Mutating a nanobody against phospholipase A2

The target was phospholipase A2 from Arctia plantaginis: MMNLCTKWCGAGNIADGYEDLGTEIEADMCCRDHDNCPEVIPGGETRHNLTNTVFYSRLSCHCDNTFHRCLKSADTRAANIIGNIYFNALQTKCYRKDYPILKCTKRGGWFNTKCLAYSYDTKAEQQYQWFDVKEF

The starting nanobody, numbered sequentially along its chain: QVQLQESGGGLVQPGGSLRLSCIASGRTSDLYAVGWFRQVPGKERTFVSGINLILDTTYYVNSVKGRFTISRDRAKNTVYLQMNSLKPEDTAVYYCAARDVYTNSAYWGQGTQVTVSS

Computed backbone of the complex, before any changes:
Amino acid sequence: MMNLCTKWCGAGNIADGYEDLGTEIEADMCCRDHDNCPEVIPGGETRHNLTNTVFYSRLSCHCDNTFHRCLKSADTRAANIIGNIYFNALQTKCYRKDYPILKCTKRGGWFNTKCLAYSYDTKAEQQYQWFDVKEF
Amino acid sequence: QVQLQESGGGLVQPGGSLRLSCIASGRTSDLYAVGWFRQVPGKERTFVSGINLILDTTYYVNSVKGRFTISRDRAKNTVYLQMNSLKPEDTAVYYCAARDVYTNSAYWGQGTQVTVSS
């Protein structure tokens, strides 16, 4: 029995599709590794001067990028559904320490709301910031 | 496995209104997004408005904010685009598009012409 990633099966329509997948060891391992990410800001909390305003946890970009690669490598039906929901449908963000963002230089995603590339102020001190997650 | 059919286009004077409809059929329960795009001859299709069916959030390109409203009727599997205060630059073929959670594929309708002129 595959355990679902935190909060991904809250929508009833998605849960119906997900139960048709059976046991998916590779996708389950990706989700468990992602759930064990030590770099997390729980919903409603503030860490690193970043406030997570949604009800679910948001993770470092390192953990989300690792998750992205894990799901792509698994390339199972379950992994692809999870990836599409997490990275494409939910419009979540990840955080990392980097030079301050000056602007989004390339937009994409189906709603044209996701930033695909950023420019930075490399003269300023690095800081924790929110970034859009990659497209899946 | 999803078919989309647009309707509601036509000729209207500047300042007028039109309501576009996009009826979805087939495996519609798997859709996570529906949107409207428009195209003028010789140009690429551009995003106009969309709705995220999981989050129930709506999106608009800046040029239509305050004038266009996207909505849905879940019982009828229909998404609407209410277009008010229409301008000549809104003239285009309007396409409905949708995406599902199982594949990274988009489904497109055939398009409906909207013409705004005196």

Every structure and binding effect here was predicted by computation, and none was measured.

Variant 1. We begin in the binder's CDR1 with A33W. The alanine rested against the target's W110 and F111. This variant was a poorer predicted binder than the start. The tryptophan met the same aromatic pair, but the binder's N52 lost contact with F111, so the large ring probably crowded the site.

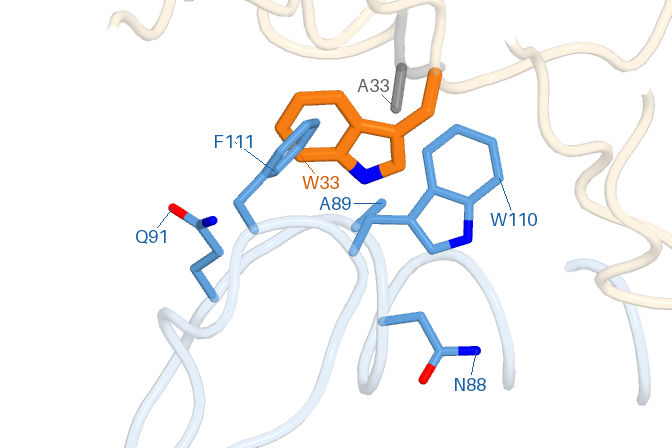
A33W near target W110 and F111, with the old side chain in gray, the new in orange and target residues in blue. The close-ups each come from a single predicted structure, whose polar contacts are dashed; a bond that most other predictions lack is treated as absent in the text.

Variant 2. Next, G35Q in CDR1 came with L55I in CDR2. G35 had only grazed target W110, while L55 lay against L90. Predicted binding was weaker. Q35 reached W110 and F111 and hydrogen-bonded to the W110 backbone, but the binder's F37 and A97 lost their packing on W110, and I55 only skimmed A89 and L90. Either mutation could have been responsible.

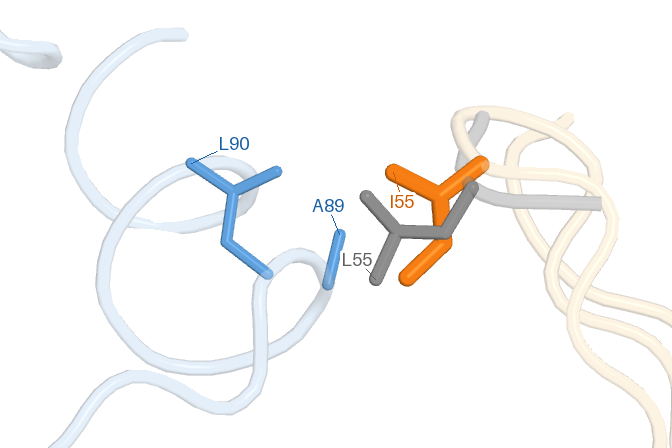
L55I beside target A89 and L90.

Variant 3. G35D alone put an aspartate in place of that glycine at the edge of target W110. The result was expected to be a much weaker binder. The complex could not be modelled reliably, so we have no new contacts to read. Burying a negative charge beside a greasy ring may have been costly.

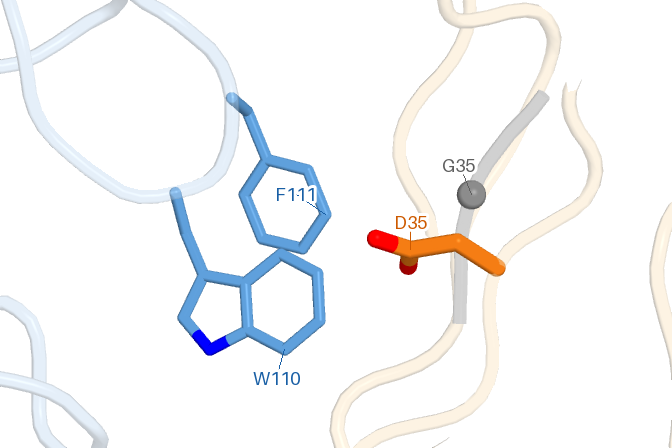
G35D with target W110 and F111.

Variant 4. Here G50A in CDR2 joined R99L and V101I in CDR3. G50 had brushed target F111, R99 lay on W110, and V101 touched I85 while hydrogen-bonding through its backbone to N84. Together they made a poorer predicted binder. A50 now packed against F111, L99 stayed on W110, and I101 added I81, but the binder's A97 came off W110. The extra hydrophobic contact did not pay, and no single mutation can be blamed.

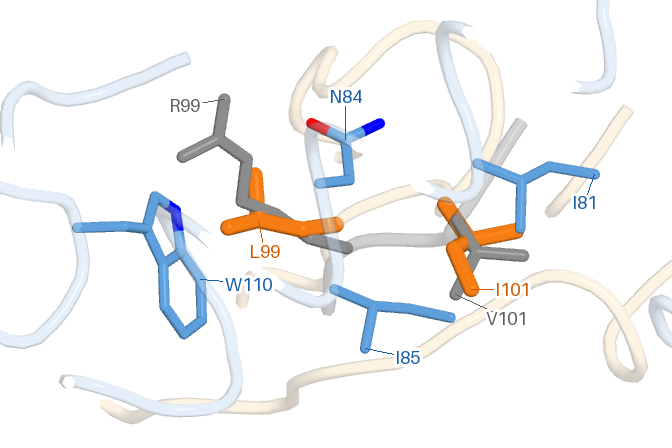
V101I and R99L with target I81, N84, I85 and W110.

Variant 5. Back at the alanine facing target W110 and F111, the mutation was A33L. Predicted binding was about the same, and the start remained the running best. Leucine touched both rings, and the binder's N52 again lost F111. Since tryptophan had cost that contact too, its loss alone cannot explain their different outcomes.

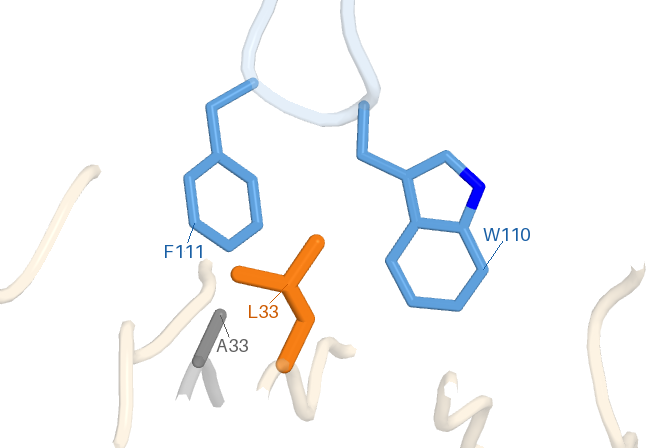
A33L beside target W110 and F111.

Variant 6. I54M changed a CDR2 residue that sat just within reach of target A89 and L90. This was an equally good predicted binder, near enough. The flexible methionine also approached W8 and I85, but all its contacts were faint, probably too faint to matter.

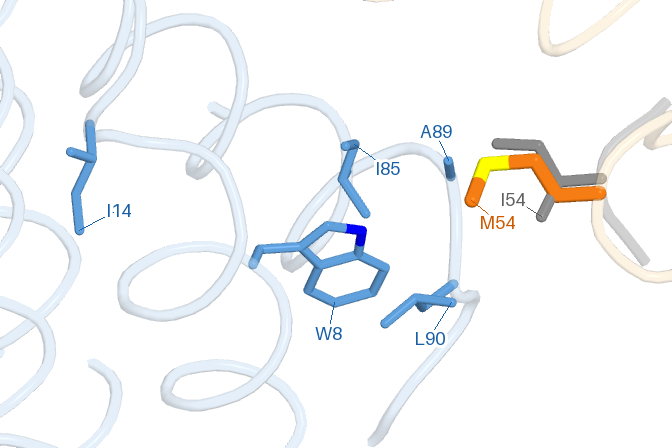
I54M among target W8, I85, A89 and L90.

Variant 7. I54Y replaced the same loosely engaged isoleucine with an aromatic ring. Again, predicted binding hardly moved. The tyrosine settled against target I85 and A89, while the binder's Y59 stopped packing on Q91. Position 54 seemed tolerant of different large side chains.

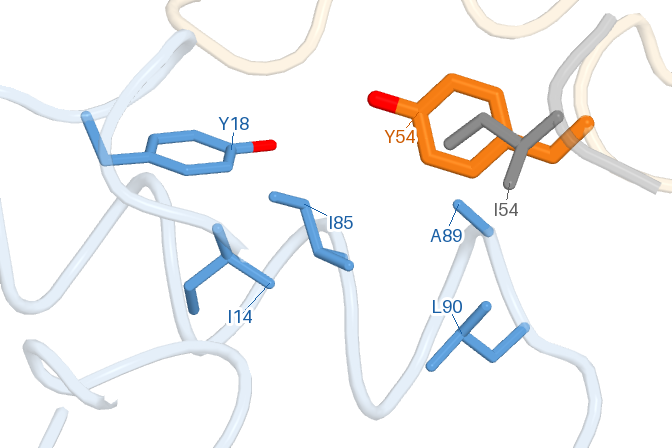
I54Y near target I85, A89 and L90.

Variant 8. Now take A33G, Y59R and N104S, one in each CDR. A33 had touched target W110 and F111; Y59 lay against Q91, F111 and T113, with a hydrogen bond to Q91; and N104 grazed N84, N88 and F136. This variant was expected to be a stronger binder and became the running best. G33 only brushed the rings, R59 kept T113, and S104 skimmed F136. Elsewhere, the binder's I54 gained packing on A89, and its Y102 a hydrogen bond to R77. Trimming side chains may have let the loops settle, though the credit belongs to the set.

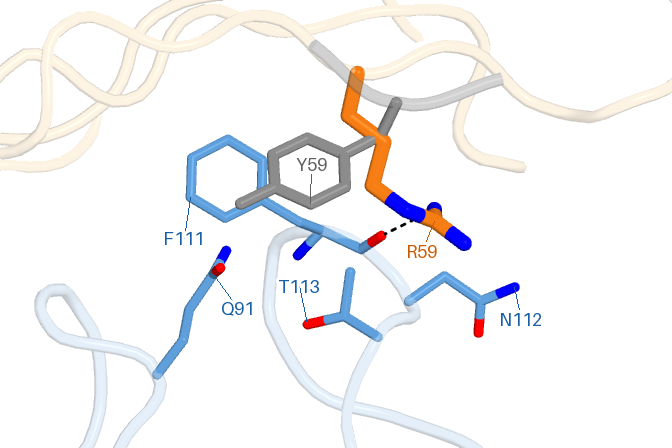
Y59R with target Q91, F111, N112 and T113.

Variant 9. On this new background came N52L and D56G in CDR2. N52 had hydrogen-bonded to the backbone of target A89 and touched F111, whereas D56 had no stable partner. Predicted binding was far weaker. L52 merely packed on A89, G56 made no lasting contact, and the binder's Y102 lost its bond to R77. Leucine's side chain cannot hydrogen-bond, a plausible cause, although glycine may also have loosened the loop.

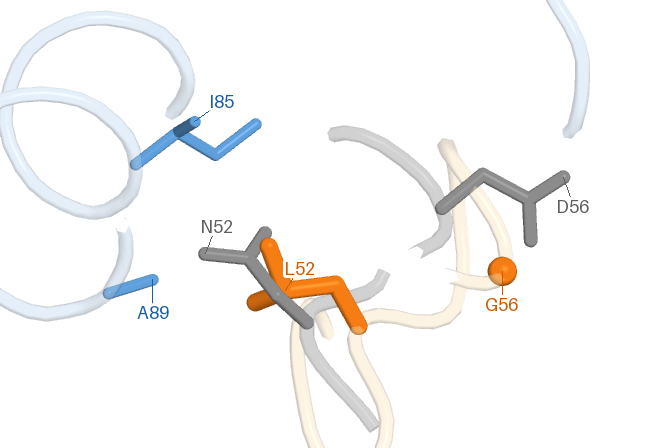
N52L and D56G near target I85 and A89, with the old binder laid onto the new pose.

Variant 10. L55I returned, this time alone, replacing the leucine that lay on target L90. It gave a poorer predicted binder. The isoleucine only grazed A89 and Q91, and a new backbone hydrogen bond from the binder's T103 to N84 did not compensate. Branching closer to the backbone probably suited L90 less well, as variant 2 had also suggested.

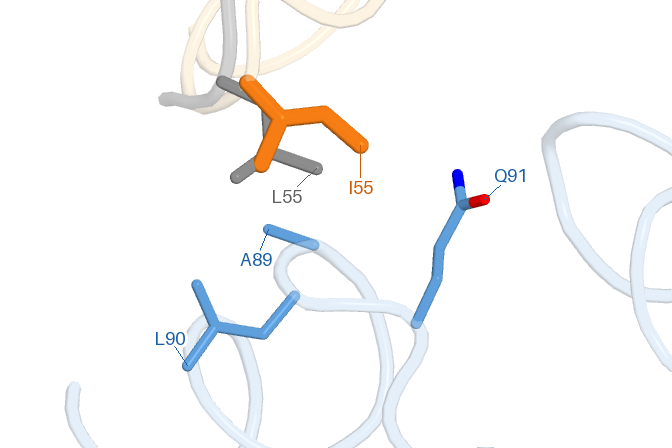
L55I with target A89, L90 and Q91.

Variant 11. A97G, at the base of CDR3, removed a methyl group that pressed on target W110. Predicted binding was stronger, making this the running best. The glycine scarcely met W110, but the binder's Y32 gained packing on F111. The extra room may have let the target's aromatic pair sit more comfortably.

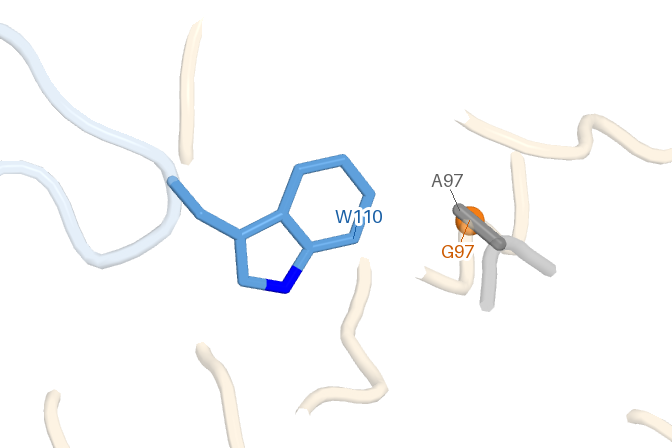
A97G beside target W110.

Variant 12. In CDR2, I51Y was paired with R59Y, which restored the starting tyrosine. I51 had brushed target F111, and R59 by now hydrogen-bonded to the N112 backbone as well as touching T113. The pair made a better predicted binder, and both were carried forward. Y51 still only brushed F111, while Y59 packed against F111 and T113. The binder's R99 gave up a salt bridge to target E135 and gained a hydrogen bond to N84. Renewed aromatic packing may have helped, but neither mutation was tested alone.

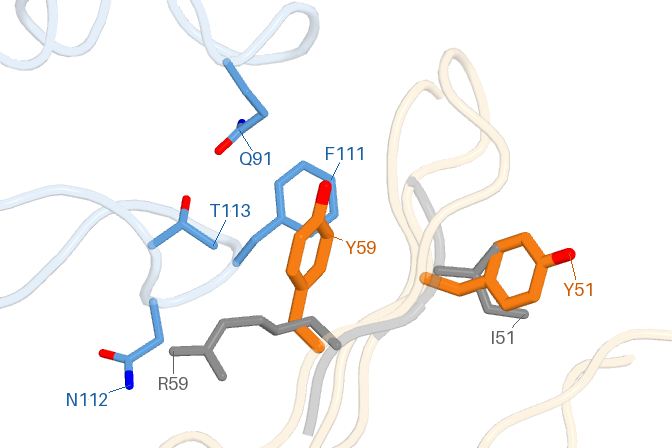
R59Y and I51Y with target Q91, F111, N112 and T113.

Variant 13. Then came Y32T, Y51N and R99K. Y32 had spread across target N84, N88, A89 and F111; Y51 grazed F111; and R99 lay on W110 while bonding to N84. This variant was expected to be a weaker binder. T32 made no stable contact, N51 still grazed F111, and K99 kept W110 without the N84 bond. The binder's V101 lost a backbone hydrogen bond with I81, though its Y59 gained a bond to Q91. Losing the broad ring and the arginine's bond could both have hurt.

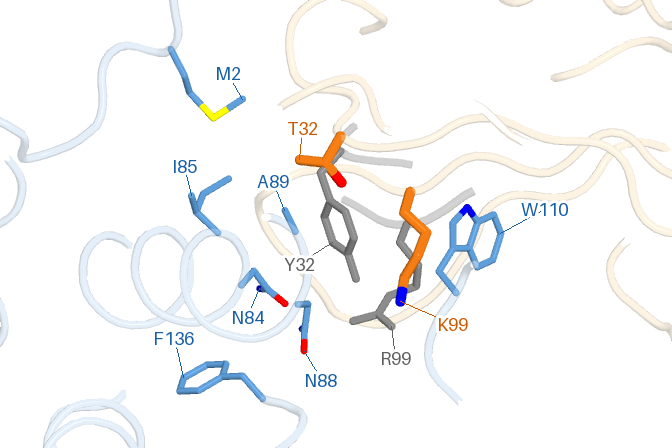
Y32T and R99K with target N84, N88, A89 and W110.

Variant 14. Y51F and R99N revisited the tyrosine near target F111 and the arginine spanning W110 and N84. Predicted binding fell sharply. F51 barely reached F111, and N99 touched W110 without bonding to N84. V101 again lost its backbone bond with I81, while Y59 gained packing and a hydrogen bond on Q91. Arginine's reach and hydrogen-bonding tip may have steadied CDR3, although the change at 51 cannot be excluded.

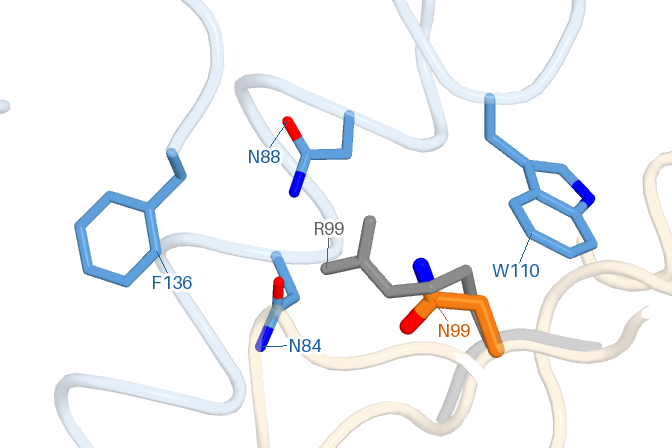
R99N near target N84 and W110.

Variant 15. G97M put a long side chain where glycine had just skirted target W110. This was a much poorer predicted binder. Methionine packed on W110, and Y59 engaged Q91, but the binder lost F37 against W110, Y32 against F111, and the R99 bond to N84. Filling this space apparently disrupted the surrounding fit, consistent with glycine's advantage over alanine.

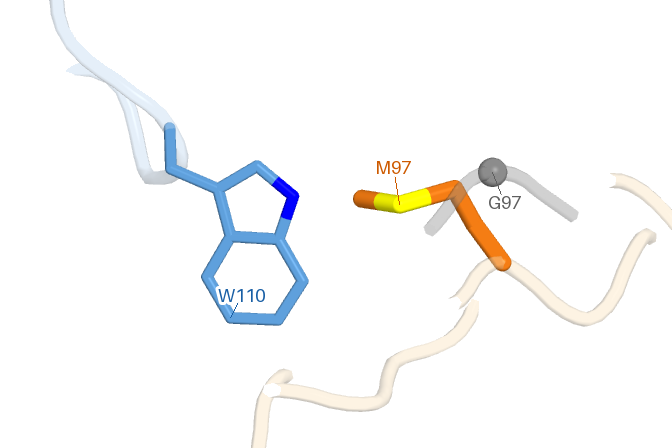
G97M beside target W110.

Variant 16. G33A and Y51I restored starting residues, alongside L53W in CDR2. G33 had lightly touched target W110 and F111, Y51 brushed F111, and L53 had no steady partner. The combination was expected to be a far weaker binder. A33 packed on both rings, I51 grazed F111, and W53 found no partner either. The binder's Y32 came off N84 and F111, and its I54 off A89. Crowding at 33 is possible, but leucine had been tolerated there earlier, and the contacts do not single out a cause.

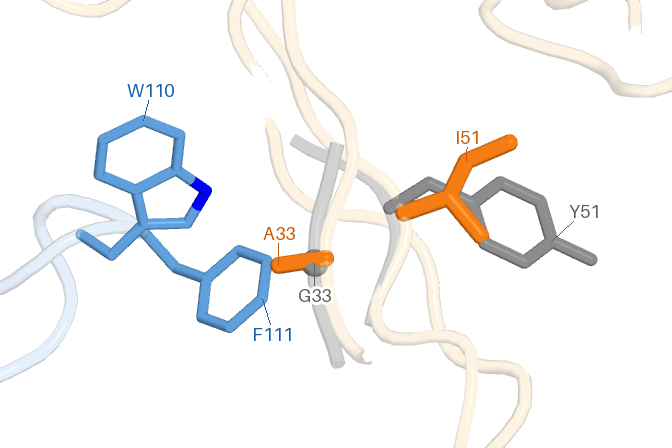
G33A and Y51I near target W110 and F111.

The best design overall was variant 12, a far better predicted binder than the start, with a confidently modelled interface. It carried A33G, I51Y, A97G and N104S: QVQLQESGGGLVQPGGSLRLSCIASGRTSDLYGVGWFRQVPGKERTFVSGYNLILDTTYYVNSVKGRFTISRDRAKNTVYLQMNSLKPEDTAVYYCGARDVYTSSAYWGQGTQVTVSS

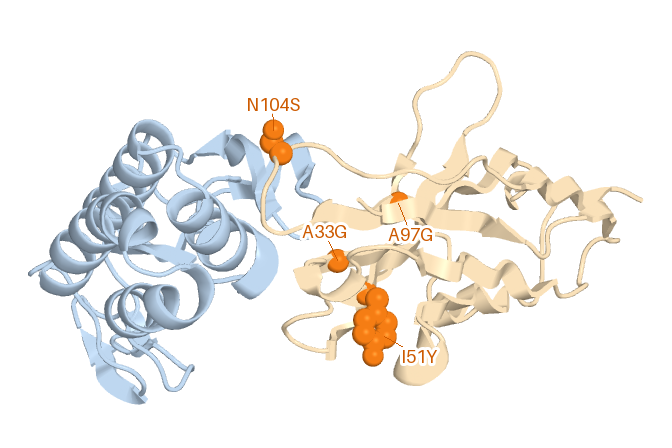
The whole final complex, with the target in pale blue, the binder in pale orange and side chains that differ from the start as orange spheres.

So what does this target want? The predictions favor a roomy, largely aromatic cradle for its W110 and F111. The binder's F37, R99, A106 and W108 met W110, while Y32, F47, N52 and Y59 met F111. They favor glycine at 97, the only gain traced to a single mutation, and less certainly at 33 and 35.

Along the target's helical surface, the predictions favor keeping a broad ring at binder position 32, asparagine at 52 for the A89 backbone, leucine at 55 for L90, and arginine at 99 for N84. The support for 32, 52 and 99 came from combined mutations. The binder's hydrophobic V101 covered I81 and I85, and its Y102 packed on and hydrogen-bonded to R77, while position 54 accepted varied side chains.

The predictions argue against tryptophan at 33, aspartate at 35, isoleucine at 55 and methionine at 97. Above all, they favor leaving W110 and F111 enough room, even at the price of a direct contact.